Stepwise mutation of a minibinder against a Nocardia MarR family regulator

The target was a MarR family winged helix-turn-helix transcriptional regulator from Nocardia.

Target sequence: MAEPCAAQVEALEELTRALVGIAWSGAHAAPPGVTFPQMRLLLVLQSLGRVPSSRLAAALGVNASSVTRLADKLEARGYLARGADPSNRSVVTVVVTESGERVVDQILQRRRAAFLAVLNRLPDTDRESTVAAARALAGAVSAASNTTVSAKSFEWEGSSS

Starting minibinder sequence: METYDVTIRALSDSEDVEKGKEVSWSVLVPDKKTLWNVILWAVLKNQFEGIFEITIRNGDKVTIITAKPDEDFNIEILSKKELN

Here is the predicted structure of the unmutated complex.
Amino acid sequence: MAEPCAAQVEALEELTRALVGIAWSGAHAAPPGVTFPQMRLLLVLQSLGRVPSSRLAAALGVNASSVTRLADKLEARGYLARGADPSNRSVVTVVVTESGERVVDQILQRRRAAFLAVLNRLPDTDRESTVAAARALAGAVSAASNTTVSAKSFEWEGSSS
Amino acid sequence: METYDVTIRALSDSEDVEKGKEVSWSVLVPDKKTLWNVILWAVLKNQFEGIFEITIRNGDKVTIITAKPDEDFNIEILSKKELN
Repeated sequence: MAEPCAAQVEALEELTRALVGIAWSGAHAAPPGVTFPQMRLLLVLQSLGRVPSSRLAAALGVNASSVTRLADKLEARGYLARGADPSNRSVVTVVVTESGERVVDQILQRRRAAFLAVLNRLPDTDRESTVAAARALAGAVSAASNTTVSAKSFEWEGSSS
Repeated sequence: METYDVTIRALSDSEDVEKGKEVSWSVLVPDKKTLWNVILWAVLKNQFEGIFEITIRNGDKVTIITAKPDEDFNIEILSKKELN
């Protein structure tokens, strides 16, 4: 079996940028006045459940002061609630409220629609093989998630100097 | 879906960012509104808190924006220039 080549890796990198762009377009379904960073926080928090705010900051890849400012805005709108960790009262936890869950659901519904539109643009003969390839990739990513690739691999990543 | 090349460069020193810090990436997005959301996130994630320059390239078209963040994590545009 031949080893993967640079062109094959490059194709996956191109696919990743496209998928991230599509996934983020769903944020347009949010209520007026909820900014994109606030929505990003809600989406990530919904997937994590109730967690310490430090874990949310790590998952978002942003500093603690930014998480605090975003969370303050979301709490004021009733989309996020703070609490204390039962096992350690000095640890502040955060969770998405029922109202925040409805916002997340609207965003995810829009994202699903965007992926459906992509699938509809594929020739009918390519759809099944594309889905099979996507499942194979997801399986490979899941198998590697203990070492190098995480759920965050679908997030946008910028170059830093 | 269109591909944009984006660069953000600090034009002033701020608490966490030295003047001249730069990040660049390419993104494929369905519309400019989504592109703007990607830029907003990048500004926050890289802690651009002072005056910075955003360069957006789409083929031969180049847009250069001088901006700063506002208190709601939006971007206040100070000037905008389009080339070609």

All structures and effects on binding described here were predicted by computation, not measured.

The first variant carried L40Q, in the binder's helix, where leucine only grazed target F36. It ranked better and became the working design. The glutamine lay against target P37, suggesting that its longer reach suited this spot better than leucine's branched tip.

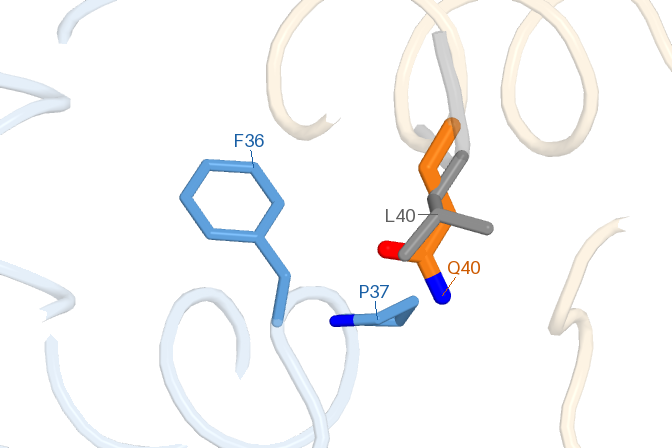
L40Q near target F36 and P37, with the old side chain in gray, the new one in orange and target residues in blue. Throughout, dashed lines are the polar contacts of just the one model drawn; the text counts only contacts that most of the models share.

D72Y replaced a binder loop aspartate that formed a salt bridge with target K73. The variant ranked far worse and was discarded. No reliable binding pose emerged, so the tyrosine's contacts were unknown. Losing the charge pair, adding a bulky ring, or both could have been responsible.

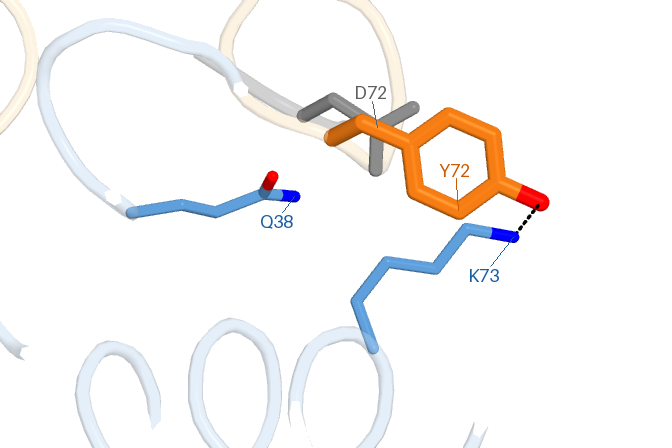
D72Y with target Q38 and K73.

V23E put a charge on the binder's second strand, where valine had no consistent contact with the target. Predicted binding was essentially unchanged, and V23 stayed. The glutamate brushed target S159 and binder M1 met target A18, but these peripheral contacts apparently added little.

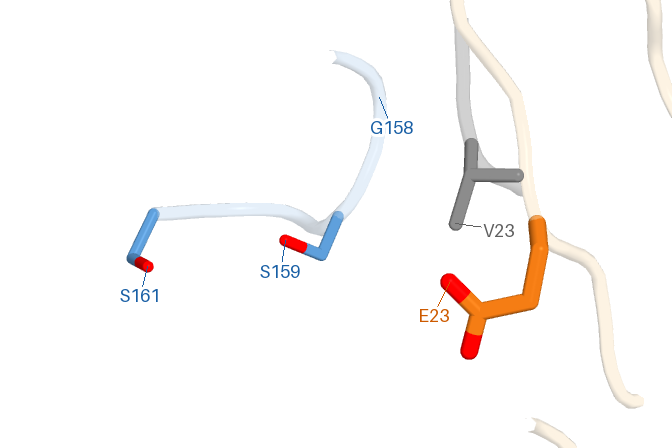
V23E with target G158, S159 and S161.

Back in the binder's helix, N37Y replaced an asparagine that rested against target F36. Predicted binding improved, and Y37 joined Q40 in the working design. The tyrosine kept the F36 contact, reached target W24, A27 and H28, and hydrogen bonded to H28. Binder D31 also gained a hydrogen bond to H28, while binder M1 met target I22. A large ring with a polar tip probably suited this aromatic patch because it could both cover surface and hydrogen bond.

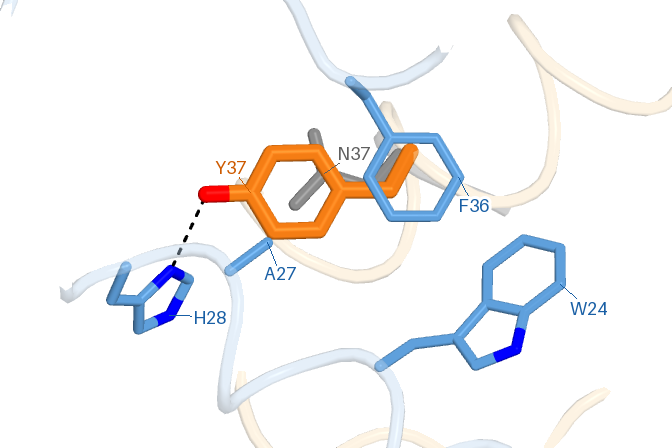
N37Y with target W24, A27, H28 and F36.

W25L/Q47K changed a strand tryptophan with no persistent target contact in the working design and a loop glutamine that skimmed target N63. The pair ranked about the same, and neither mutation was kept. L25 found no lasting partner and K47 still only skimmed N63, consistent with both sitting at the margins in this pose.

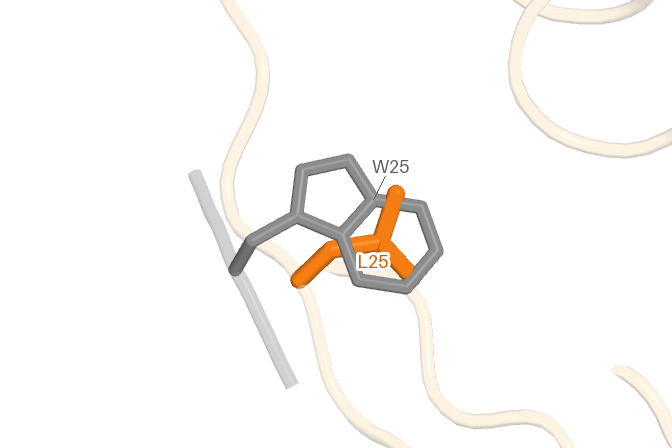
W25L, with no target residue close enough to be drawn.

K45V shortened a helix lysine that lightly touched target L60, G61 and V62. This reduced predicted binding, so the lysine remained. Valine kept faint contact with G61 and V62 but no longer reached L60. The lysine's length or charge may have mattered, and valine is also less favorable in a helix.

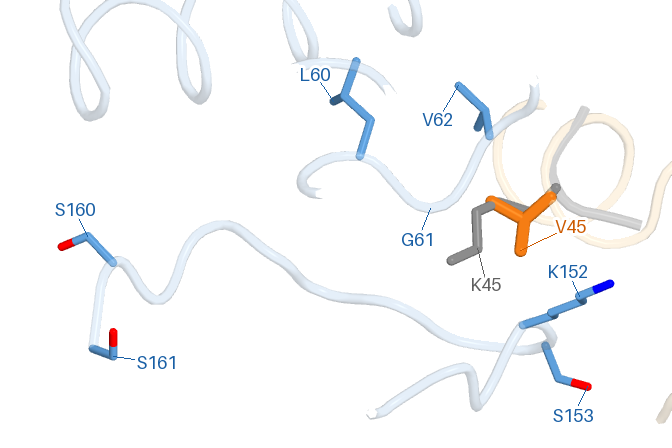
K45V with nearby target residues, including L60, G61 and V62.

On the binder's fifth strand, F73L replaced a phenylalanine that sat against target S66, R69 and L70. The variant ranked worse and was set aside. Leucine touched the same residues, so the contacts alone did not explain the drop. In this pose, the broad ring may have fitted the surface more closely.

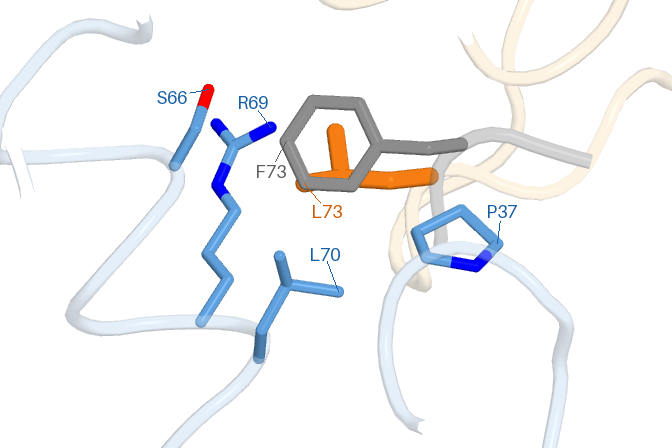
F73L with target P37, S66, R69 and L70.

K33H altered a helix lysine that leaned on target H28. Predicted binding fell, and K33 was retained. Histidine also contacted H28, leaving the cause unclear, though a flexible chain may have settled beside that ring more easily than a second ring could.

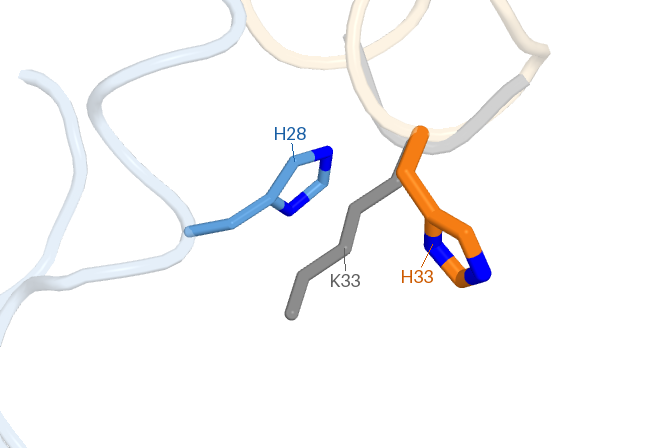
K33H with target H28.

E71I exchanged a binder loop glutamate, in slight contact with target R69, for a hydrophobic residue. It ranked worse and was not adopted. The I71 backbone did hydrogen bond to R69, binder V38 met target W156, and binder K45 formed a salt bridge with target E155. These gains did not account for the result, but removing a negative charge near an arginine may have outweighed them.

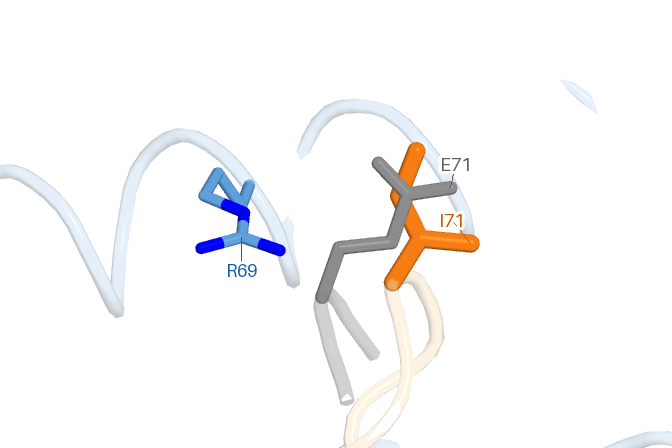
E71I with target R69.

S26P/K45H combined mutations at a strand serine that grazed target R17 and the helix lysine bordering target L60, G61 and V62. The result ranked far worse, and both were dropped. The complex could not be modelled with confidence. Proline lacks the backbone NH used in strand pairing and may have disturbed the fold, but its effect could not be separated from that of H45.

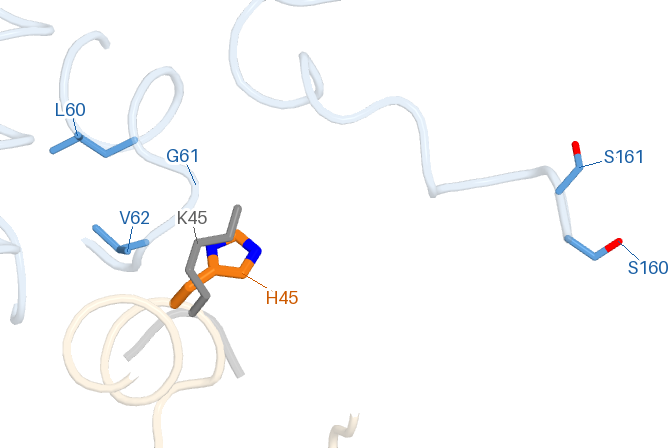
K45H with nearby target residues, including L60, G61 and V62.

F73M returned to the binder phenylalanine lying against target S66, R69 and L70. Predicted binding was reduced, and the working design kept F73. Methionine preserved those contacts, while binder W25 and V38 met target W156 and binder N74 met target T35. As with leucine, a nonaromatic side chain seemed to fit this pose less well.

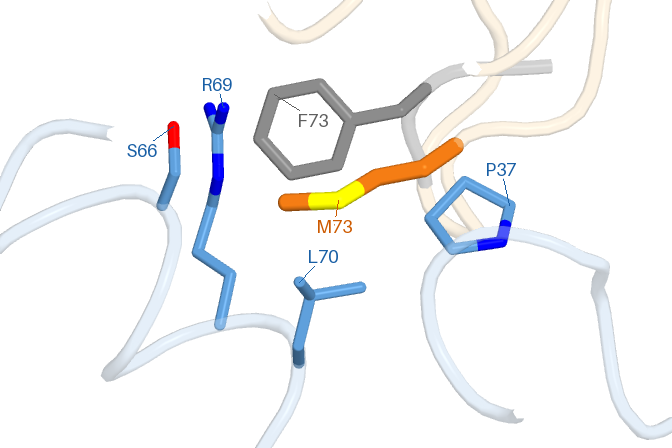
F73M with target P37, S66, R69 and L70.

Q47K/F73L paired two earlier mutations, at the glutamine skimming target N63 and the phenylalanine on target S66, R69 and L70. This variant ranked far better, and both mutations entered the working design. The binder shifted on the target: K47 now lay against G61, and L73 against P37, V62 and S66. Binder S26, V38 and Q40 gained contacts with target R17, V20 and F36, respectively. Binder T34 and Y37 lost target W24, and binder M1 lost target I22.

On the same background, F73L alone had ranked worse, and Q47K had made no difference alongside W25L. The two probably acted together to favor a pose in which leucine found a hydrophobic site, although Q47K was never tested alone.

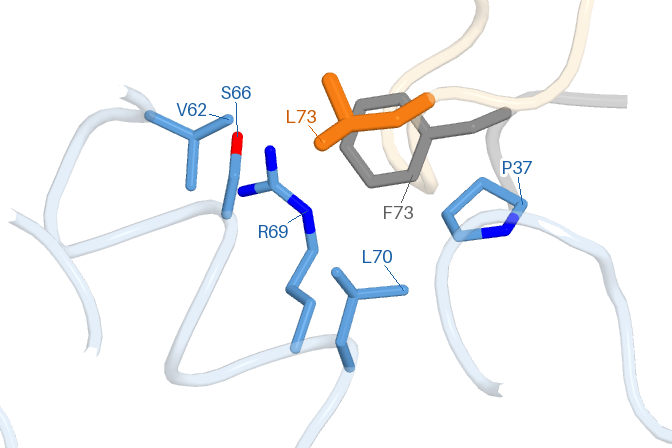
F73L, as part of Q47K/F73L, with target P37, V62, S66, R69 and L70.

V27I enlarged a valine on the binder's second strand that contacted target V20. The variant ranked worse, so valine stayed. Isoleucine touched both V20 and target G21, but its extra methyl group may have crowded an already close fit.

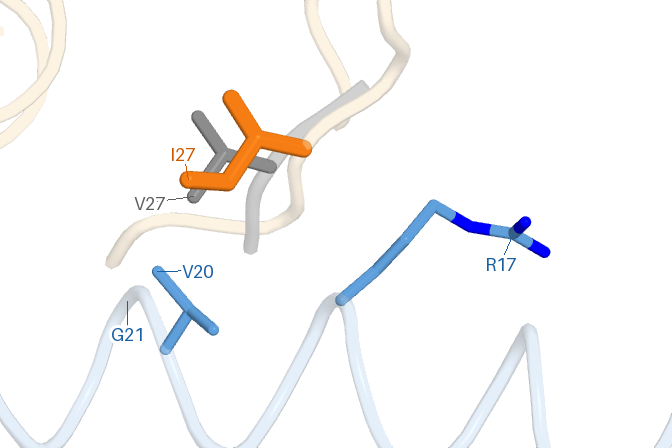
V27I with target R17, V20 and G21.

E71K reversed the charge of the binder glutamate, which by now rested on target R69 and hydrogen bonded to it through the backbone. Predicted binding dropped sharply, and the mutation was rejected. Lysine made only faint contact with R69, and the pose moved. Binder V38 lost target V20, and binder Q40 and L44 lost target F36. New contacts of binder T34 with target W24, and binder W41 with target P37 and R40, did not compensate. Repulsion from R69 was a plausible cause, consistent with the milder penalty for neutral isoleucine in the earlier pose.

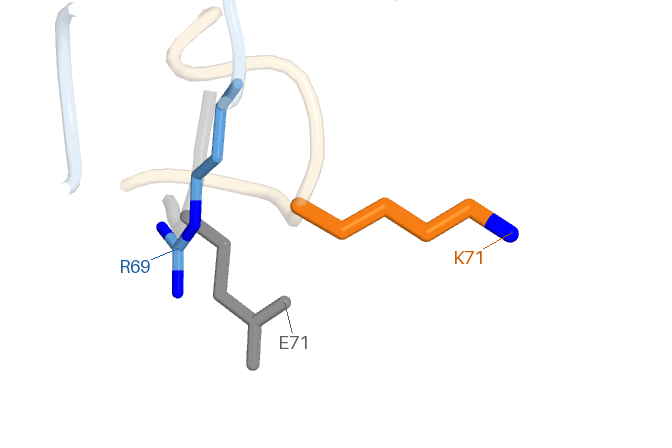
E71K with target R69.

E49R reversed the charge of another binder loop glutamate, one with no stable target contact. It ranked better and was carried forward. The arginine hydrogen bonded to the backbone of target G61. Its long side chain, tipped with hydrogen bond donors, likely reached a carbonyl oxygen that glutamate could not use.

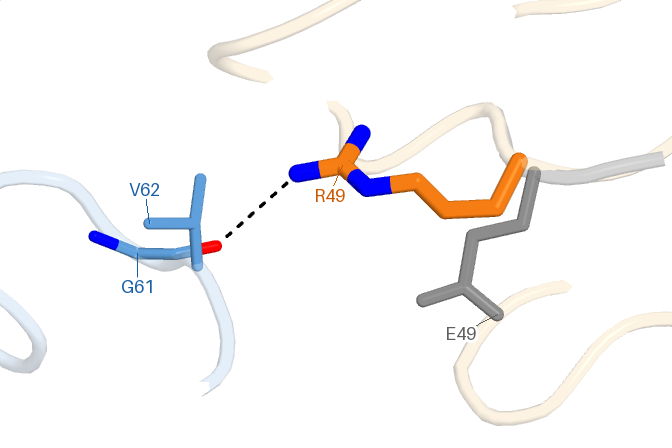
E49R with target G61 and V62.

The best design overall was N37Y/L40Q/Q47K/E49R/F73L. It ranked far better than the starting minibinder, and its interface was predicted with confidence.

Final sequence: METYDVTIRALSDSEDVEKGKEVSWSVLVPDKKTLWYVIQWAVLKNKFRGIFEITIRNGDKVTIITAKPDEDLNIEILSKKELN

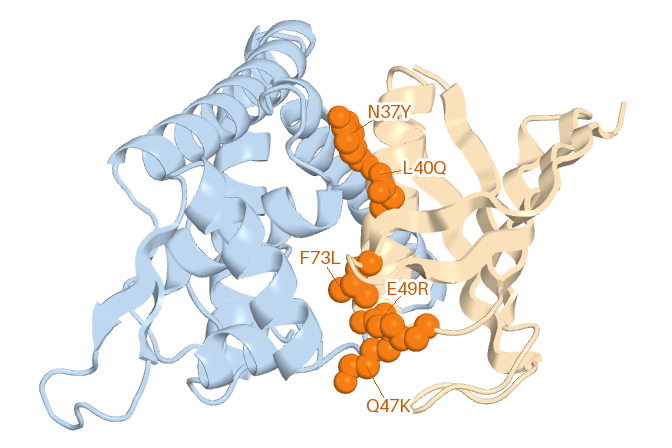
The final complex, with the target in pale blue, the binder in pale orange and the side chains that differ from the start as orange spheres.

For this target, the predictions favored a binder helix covering the largely hydrophobic surface around target V20, W24, H28, F36 and P37. On the binder, tyrosine was preferred at 37 and glutamine at 40, with lysine retained at 33 and 45. Binder V38, W41 and L44 supplied nonpolar contacts, and D31 and T34 hydrogen bonded to target H28, though none of these was varied. Near target G61, the predictions favored long, basic side chains at binder positions 47 and 49, with leucine at 73 when paired with K47. Opposite target R69 and K73, they favored keeping the binder's acidic E71 and D72.

The changes to avoid, by these predictions, were loss or reversal of those negative charges, extra bulk at binder position 27, histidine at 33, valine at 45, the S26P/K45H pair, and leucine or methionine at 73 as a lone mutation.